Shaping a nanobody against an RNase H domain protein

The starting design is a nanobody that sits across a helix and a neighbouring strand of its target, an RNase H type-1 domain-containing protein from Sphingomonadaceae. Every structure and outcome here is computed, and none has been checked by experiment.

Target sequence, possibly one domain of the protein: MNKPTSIWFDGGCRPNPGPIEIAVVIGGIADIRRTGEQGDNEDAEWSALLHALDEARQRGLADIILLGDSLSVIRQAQGRQRGRQPWIDRFRTAAASFERVRLRHVGRKQNLAGIALERMHRGY

Starting nanobody: QLQLVESGGGLVQAGGSMRLSCAASGSTIGDVMGWHRQAPGKQRELVAAIYGSYPHYDDSVKGRFTISRDNTKNTVYLQMNSLKVEDTAVYYCARLAVGPDFERYWGQGTQVTVSS

Backbone model:
């Protein structure tokens, strides 16, 4: 049994609503991209979460901890809050690929994915 | 404690069809139900999952397999068509209970063997 892998995710749009941008951090390495989708900031957060799952699946990870700074998205994904059902449905069926999935909230200043996304916008 | 019991496995010729059933001992409403398989020497892999009415399939079975559920019977089905020798595996019913830690439960498995 391998130890769990922590994966940070964050998404946003500039302008909001607008083109979705996401970041996923695994093993200290950031993957930042424009998804080609349009939406608001919550859509972007969901898109980032799903991309984190897809990246984890492609790497063959079985036990993951997903870390994000949107309480709303995390609570919806966990079944603790109603919300945007199409995103919830996609997340829940995608989660079935893993032996274990945990979702945890982190503050904005502790979200490595959000930090990476901000650095991209500042041109660092 | 929710129990999952698979049935319907066995031997089938390539190109044939088979239907697996998974009976749950209680309600699975609100959970993700699915089928995984494990071939000899390989890791267990997702075949199909369903949440509500939303299915998801592994690319290797898309178009050939259909997952469905009957919530009044607490039963999940996997219809397998156009079977190939590489589909040979032990098939496990799986439940992913939605929550902060997404608890996973497994059935005992049923052997599916596809002969040429």
């Amino acid at each position: 049994m391998n130890k769990p892998t922590s994966i940070w995710f964050d998404g946003g749009c500039r302008p909001n609503p607008g083109p979705i941008e996401i970041a996923v951090v695994i093993g200290g390495i950031a993957d930042i991209r424009r998804t080609g989708e349009q939406g608001d900031n919550e859509d972007a957060e969901w898109s980032a979460l799903l991309h984190a799952l897809d990246e984890a699946r492609q790497r063959g990870l079985a036990d993951i901890i997903l870390l994000g700074d949107s309480l709303s998205v995390i609570r919806q994904a966990q079944g603790r809050q109603r919300g945007r059902q199409p995103w919830i449905d996609r997340f829940r069926t995608a989660a079935a690929s893993f032996e274990r999935v945990r979702l945890r909230h982190v503050g904005r200043k502790q979200n490595l994915a959000g930090i990476a996304l901000e650095r991209m916008h500042r041109g660092y | 404690q929710l129990q999952l019991v698979e049935s319907g496995g066995g031997l089938v010729q390539a190109g044939g069809s088979m239907r697996l059933s998974c009976a749950a001992s209680g309600s699975t409403i609100g959970d993700v139900m699915g089928w995984h398989r494990q071939a000899p020497g390989k890791q267990r892999e997702l075949v199909a999952a369903i949440y509500g009415s939303y299915p998801h399939y592994d690319d290797s079975v898309k178009g050939r397999f259909t997952i469905s559920r009957d919530n009044t019977k607490n039963t999940v089905y996997l219809q397998m068509n156009s079977l190939k020798v590489e589909d040979t595996a032990v098939y496990y019913c799986a439940r992913l209970a939605v929550g902060p830690d997404f608890e996973r439960y497994w059935g005992q498995g049923t052997q599916v063997t596809v002969s040429s």

Numbering runs sequentially along each chain, without an antibody scheme. The binder's CDR1 and CDR2 loops meet the target helix around Asp89 and Arg92, while CDR3 reaches the target strand from Arg100 to Leu103. This design is the first incumbent, and each candidate is built from the incumbent and compared with it.

What happens with isoleucine in place of binder Thr28 and tryptophan in place of Phe102? The threonine has no lasting contact, while the phenylalanine nestles among target Gln78, Phe91, Val101 and Leu103. The candidate ranks far worse and has no reliable placement. Tryptophan may be too large for this mostly hydrophobic site, though neither replacement is tested alone.

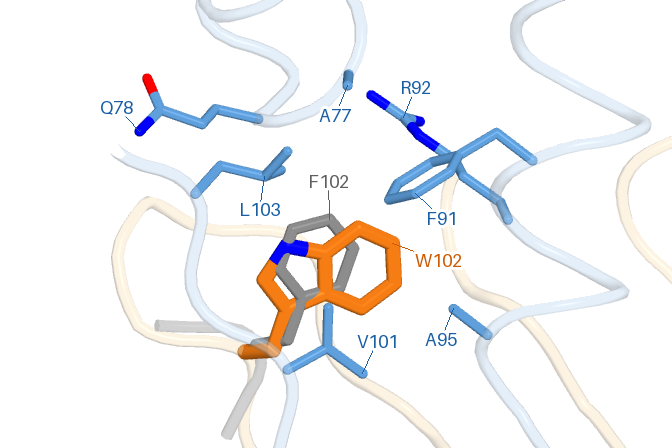
Tryptophan (orange) replaces binder Phe102 (gray) beside target Phe91, Val101 and Leu103 (blue). These views use one predicted model apiece and draw its polar contacts as dashes; the text follows the consensus of the predictions, so the two can differ.

How about arginine in place of binder Tyr51 and methionine in place of Pro100? The tyrosine lies against target Asp89 and Arg92, hydrogen bonding to the latter, and the proline grazes target Gln78 and residues 102 to 104. Predicted binding is much weaker, with the pose uncertain. Losing either the aromatic ring or the proline's stiffness could be responsible.

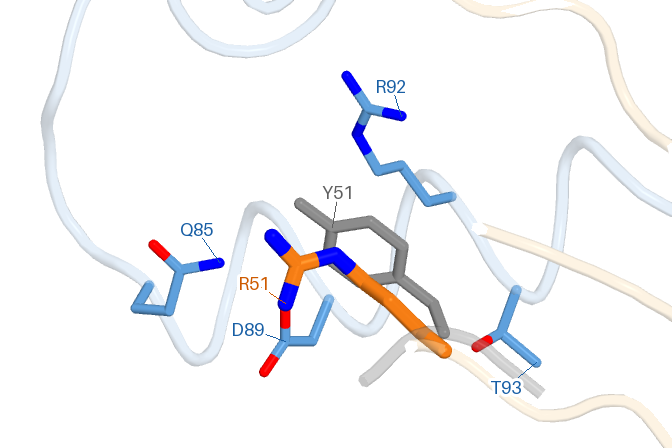
Arginine replaces binder Tyr51 near target Asp89 and Arg92.

What comes of asparagine in place of binder His56 and phenylalanine in place of Leu96? The histidine skims target Thr93, and the leucine rests on target Ala95. This pair ranks better and becomes the incumbent. Binder Asn56 and Ala49 now lean on target Thr93, and the new ring meets target Ala96. Binder Phe102 trades packing on target Gln78 and Val101 for Arg92 and gains a backbone hydrogen bond with Val101. A closer fit along the helix seems likely, with the credit belonging to the pair.

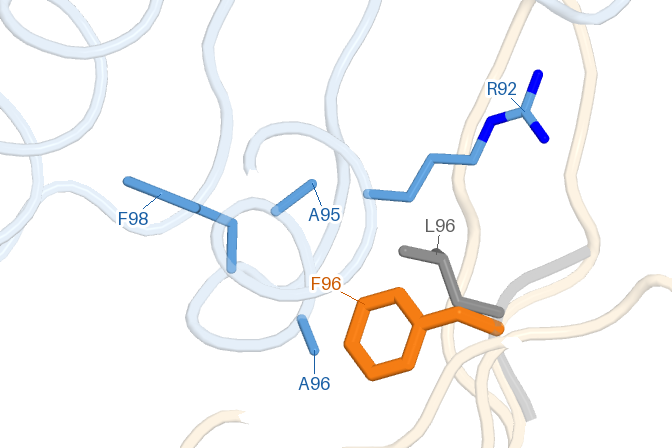
Phenylalanine replaces binder Leu96 near target Ala95 and Ala96.

What follows from tryptophan in place of binder Val32 and glutamate in place of Asp101? The valine touches target Arg92, while the aspartate lies on target Arg102 and forms salt bridges with target Arg100 and Arg104. The pair is expected to hurt badly, and no dependable complex emerges. Glutamate keeps the charge, so crowding by tryptophan is a reasonable, unproven suspicion.

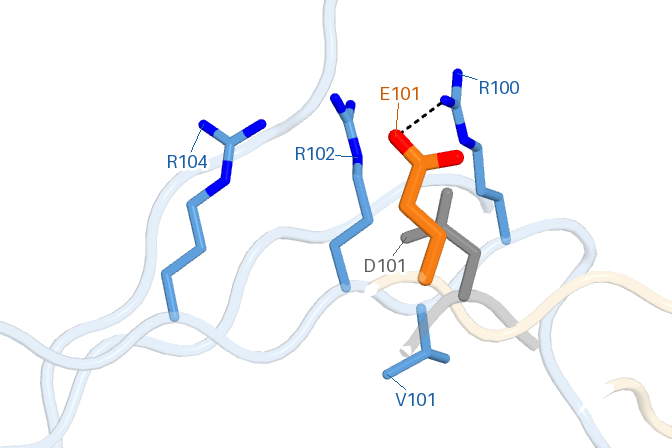
Glutamate replaces binder Asp101 near target Arg100, Arg102 and Arg104.

And glutamine in place of binder Val32, with isoleucine in place of Phe96? The old residues cover target Arg92 and Ala96, respectively. The ranking is far worse and the docking doubtful. Either a longer, polar group at 32 or a branch close to the backbone at 96 might fit the helix poorly.

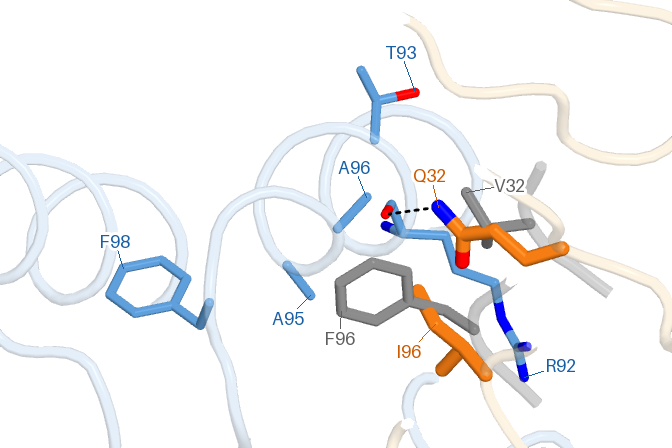
Glutamine and isoleucine replace binder Val32 and Phe96 near target Arg92, Thr93 and Ala96.

What does glutamine in place of binder Arg104 do? The arginine hydrogen bonds to the backbone of target Phe98 and lies along target Glu99, forming a salt bridge. The replacement is predicted to boost binding and is carried forward. Glutamine gives up the salt bridge but hydrogen bonds to the backbones of target Ala96 and Phe98, and it pairs backbone to backbone with Glu99 while still resting on it. Binder Val32 picks up target Thr93 and binder Phe96 adds target Ala95 and Val101, although binder Phe102 leaves target Arg92. A compact amide apparently suits this exposed backbone better than a long, charged group.

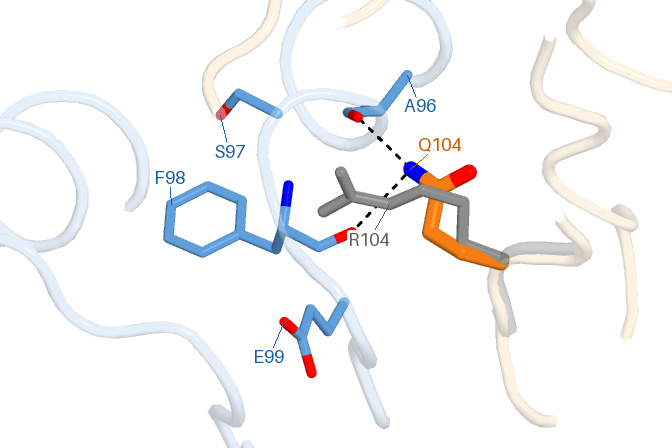
Glutamine replaces binder Arg104 near target Ala96, Phe98 and Glu99.

How do isoleucine in place of binder Val98 and serine in place of Phe102 fare? The valine contacts target Arg92, and the ring in this incumbent contacts target Gln78, Phe91, Val101 and Leu103. They rank far worse, without a trustworthy pose. Serine probably leaves the hydrophobic site unfilled, though isoleucine may contribute.

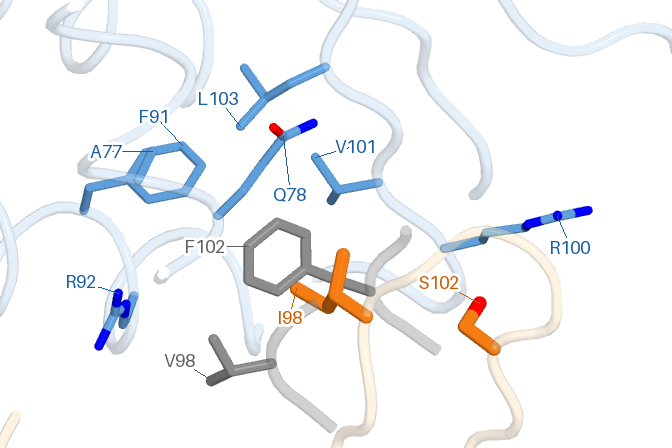
Serine and isoleucine replace binder Phe102 and Val98, overlaid on the earlier pose near target Phe91, Arg92 and Val101.

What about arginine in place of binder Glu103, which rests on target Arg100 and forms a salt bridge with it? Predicted binding is about the same, and the incumbent stays. The new arginine still lies against Arg100 despite their like charges. Binder Pro100 loses a hydrogen bond to target Gln78, and binder Asp101 its salt bridge to target Arg104. Charge pairing at 103 seems to matter little, perhaps because water screens it.

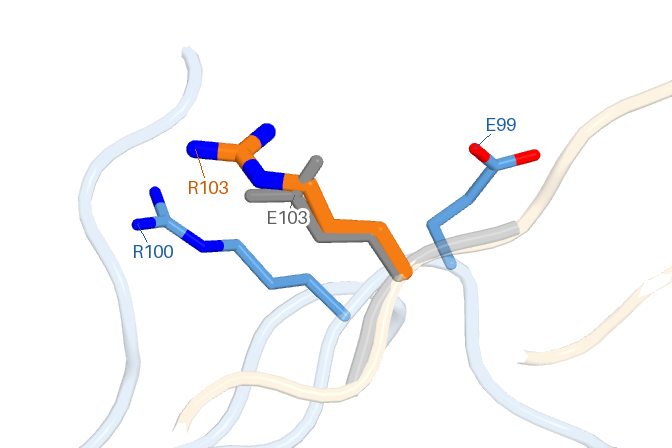
Arginine replaces binder Glu103 near target Glu99 and Arg100.

What if serine in place of binder Phe102 accompanies arginine in place of Glu103? The old residues serve the hydrophobic site and target Arg100, respectively. Predicted binding is far weaker, and the nanobody finds no convincing position. Since the arginine is tolerated alone, loss of the ring is the likely cause.

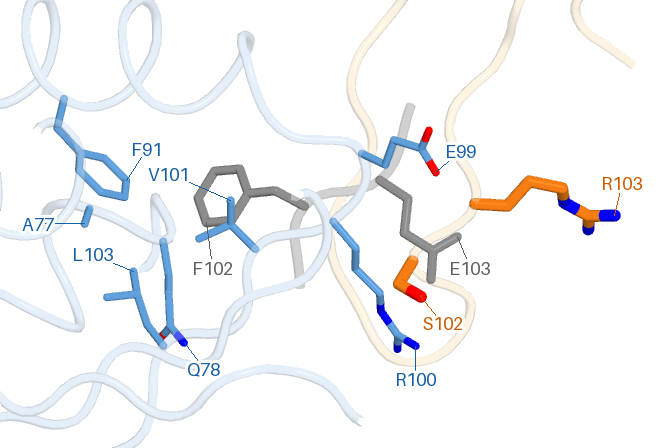
Serine and arginine replace binder Phe102 and Glu103, overlaid on the earlier pose near target Phe91, Arg100 and Val101.

Where does arginine in place of binder Gly52 lead, together with serine in place of Phe102? The glycine has no regular partner, whereas the ring sits by target Phe91, Val101 and Leu103. The candidate ranks far worse and cannot be placed reliably. Serine at 102 has now fared poorly with three different companions, which points to the missing ring.

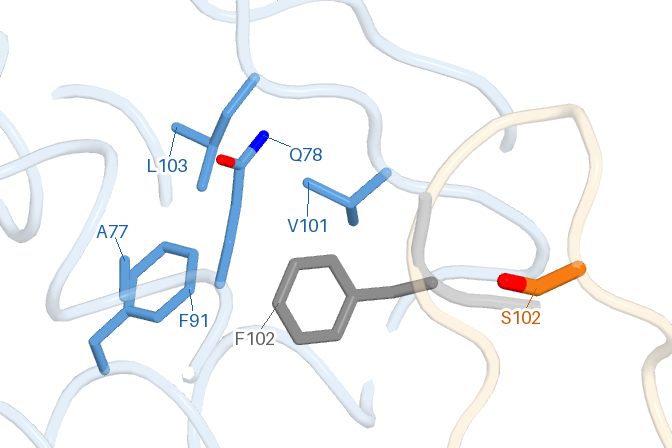
Serine replaces binder Phe102, overlaid on the earlier pose near target Phe91, Val101 and Leu103.

How does arginine in place of both binder Gly52 and Glu103 turn out? Only the glutamate has a steady partner, target Arg100. The pair is predicted to diminish binding greatly. Binder Arg52 merely brushes target Gln85 and Asp89, while binder Arg103 and Asp101 lie on target Arg100. Binder Val32 and Ala49 lose target Thr93, and binder Leu46 loses target Ala96. With arginine tolerated at 103, the likely trouble is a large residue at 52 unseating the binder from the helix.

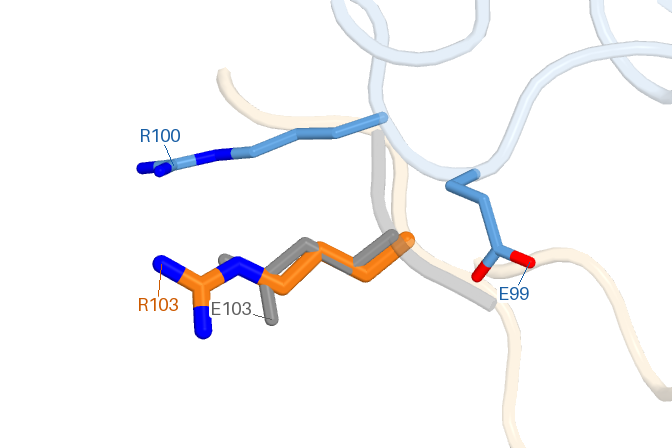
Arginine replaces binder Glu103 beside target Glu99 and Arg100.

What results from valine in place of binder Tyr54, with arginine in place of Glu103? The tyrosine spans target Asp89, Arg90 and Thr93, and the glutamate pairs with target Arg100. The result ranks far worse, its pose unresolved. Given the arginine's neutral showing alone, valine is probably too short to cover the helix as the ring does.

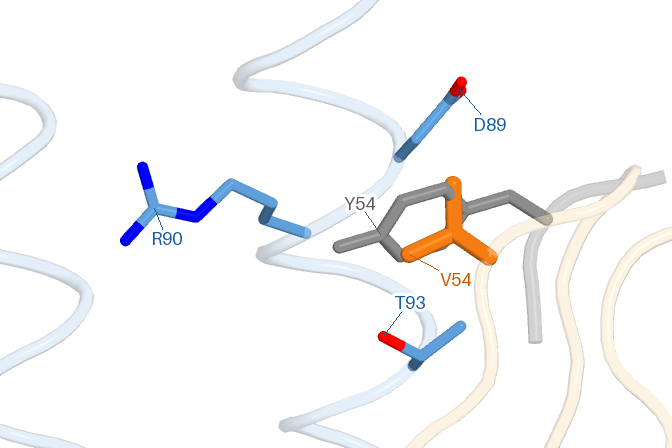
Valine replaces binder Tyr54 near target Asp89, Arg90 and Thr93.

What of glutamine in place of binder Asn56 and tryptophan in place of Phe96? The asparagine touches target Thr93 and hydrogen bonds to its backbone, and the phenylalanine covers target Ala95, Ala96 and Val101. These are expected to hurt severely, leaving no credible arrangement. Both side chains grow, so either could overcrowd the interface.

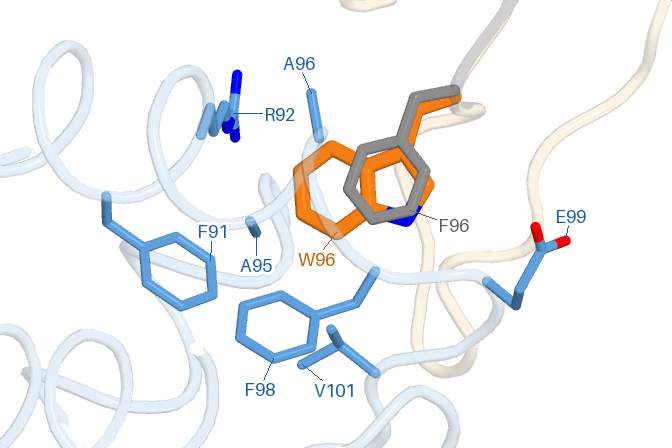
Tryptophan replaces binder Phe96 near target Ala95, Ala96 and Val101.

How does the design respond to phenylalanine in place of binder Tyr51 and leucine in place of Tyr54? Together the tyrosines cover target Asp89, Arg90, Arg92 and Thr93, with Tyr51 hydrogen bonding to Arg92. Predicted binding is much weaker and the placement unsure. Two hydroxyls and one ring disappear, and any of them might matter on this polar surface.

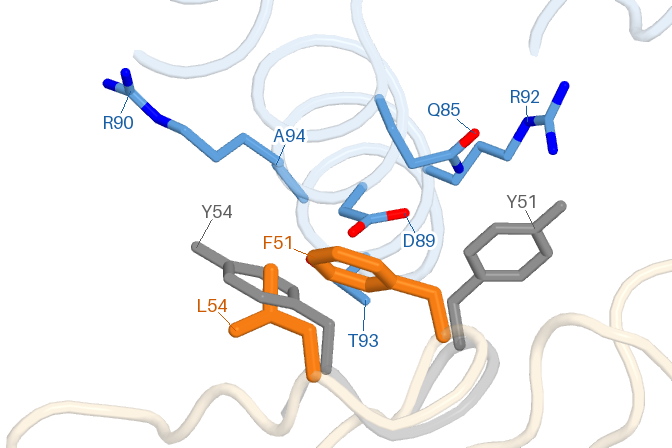
Phenylalanine and leucine replace binder Tyr51 and Tyr54, overlaid on the earlier pose near target Asp89, Arg90, Arg92 and Thr93.

What happens with histidine in place of binder Asn56 and leucine in place of Asp101? The asparagine hydrogen bonds to target Thr93, and the aspartate bridges to target Arg100 and Arg104 while touching Arg102. Predicted binding is stronger, and both replacements enter the incumbent. The restored histidine rests on Thr93, and leucine lies against target Arg100 and Arg102. The old hydrogen bond and salt bridges go, as do hydrogen bonds from binder His36 and Pro100 to target Ala96 and Gln78. Arginine's hydrocarbon stem may make a good partner for leucine, which sheds water more easily than aspartate, but the two replacements are not separated.

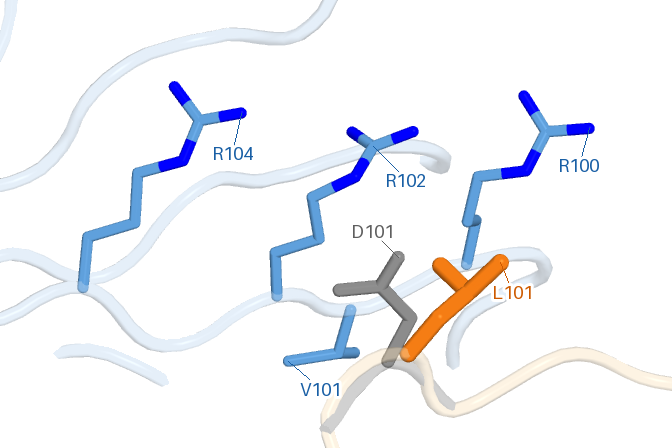
Leucine replaces binder Asp101 near target Arg100, Arg102 and Arg104.

What does tryptophan in place of binder Gln104 bring? The glutamine hydrogen bonds to the target backbone at Ala96, Phe98 and Glu99. The candidate ranks far worse. Tryptophan keeps the first two bonds and leans on Ala96 but lets go of Glu99. Binder Leu46 loses target Ala96 and Ser97, and binder Val32 loses target Thr93, although binder Tyr51 gains a hydrogen bond to target Asp89. The bulky ring probably displaces its neighbours.

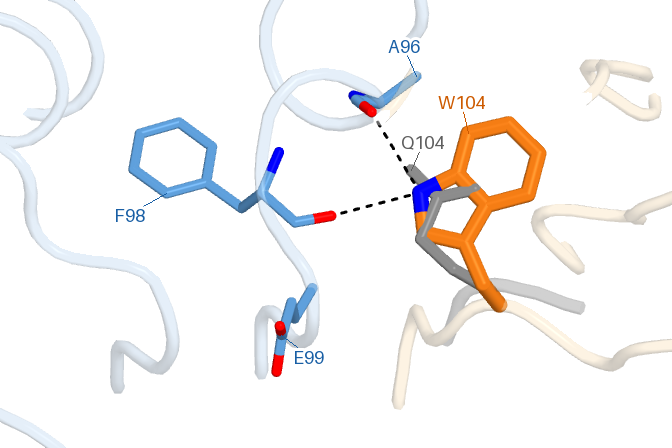
Tryptophan replaces binder Gln104 near target Ala96, Phe98 and Glu99.

How about serine in place of binder His56 and asparagine in place of Gly99? The histidine rests on target Thr93, and the glycine just reaches target Gln78. The pair is predicted to diminish binding sharply. Both new residues keep those contacts, and only the one between binder Val32 and target Thr93 is lost. The contacts do not explain so large a drop.

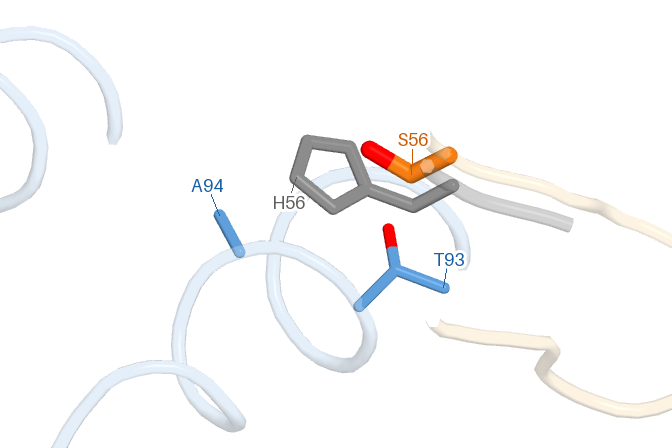
Serine replaces binder His56 near target Thr93 and Ala94.

What follows from arginine in place of binder Gln104, which holds the target backbone at Ala96, Phe98 and Glu99? This reversion ranks far worse and yields no secure pose. That supports the preference for glutamine. Arginine does allow a pose in earlier designs, so its cost seems to depend on the surrounding sequence.

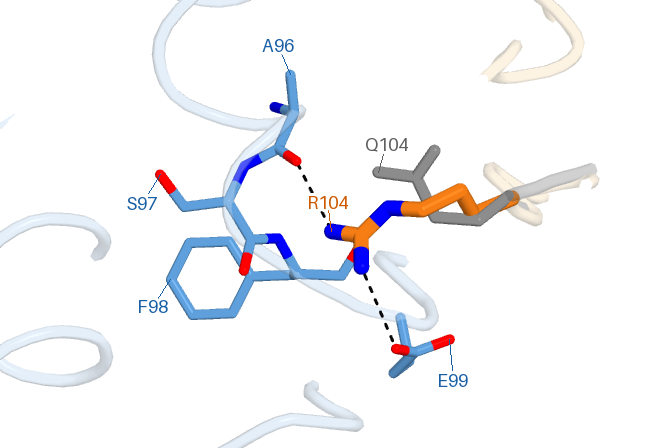
Arginine replaces binder Gln104 near target Ala96, Phe98 and Glu99.

What comes of isoleucine in place of binder Tyr54 and leucine in place of Phe102? The tyrosine covers target Asp89, Arg90 and Thr93, and the phenylalanine target Phe91, Val101 and Leu103. Predicted binding is far weaker. Isoleucine makes no lasting contact, and leucine keeps the backbone bond with Val101 but packs only against Phe91. Binder Val32 and Leu46 each lose a helix contact, while binder Tyr51 and Gly99 gain hydrogen bonds to target Asp89 and Gln78. Both smaller side chains appear to lack the reach of the rings.

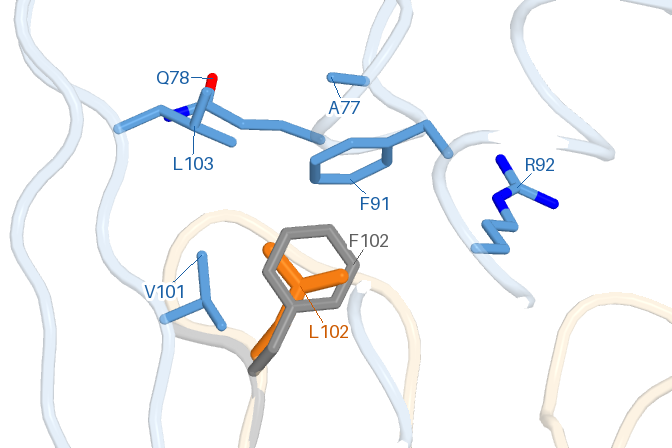
Leucine replaces binder Phe102 near target Phe91, Val101 and Leu103.

The best design overall carries phenylalanine in place of binder Leu96, leucine in place of Asp101 and glutamine in place of Arg104, with His56 back as it began. It ranks far better than the start, and its interface is predicted with confidence.

Final nanobody: QLQLVESGGGLVQAGGSMRLSCAASGSTIGDVMGWHRQAPGKQRELVAAIYGSYPHYDDSVKGRFTISRDNTKNTVYLQMNSLKVEDTAVYYCARFAVGPLFEQYWGQGTQVTVSS

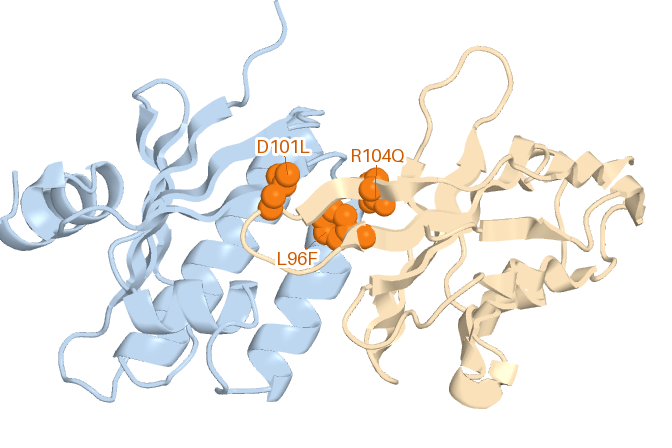
The final complex shows the target in pale blue and the binder in pale orange, with side chains that differ from the start as orange spheres.

Against this target, the predictions favor well-sized packing groups and hydrogen bonds to exposed backbone. In the binder's CDR3, that means phenylalanine at 102 against target Phe91, Val101 and Leu103, and glutamine at 104 along the target backbone from Ala96 to Glu99. Binder Phe96 over target Ala95 and Ala96 and binder Leu101 against the target arginines are also favored, though each arrives as half of a pair. Along the target helix, the predictions favor keeping binder Tyr51 and Tyr54, supported by Val32, Leu46, Ala49, Val98 and histidine or asparagine at 56.

They argue against shrinking the binder's rings at 54 and 102, and against arginine at 52 or arginine or tryptophan at 104. Tryptophan at 32, 96 or 102 is also suspect, on the evidence of paired replacements only. The salt bridges appear dispensable, so close fit looks a better guide here than matching charges.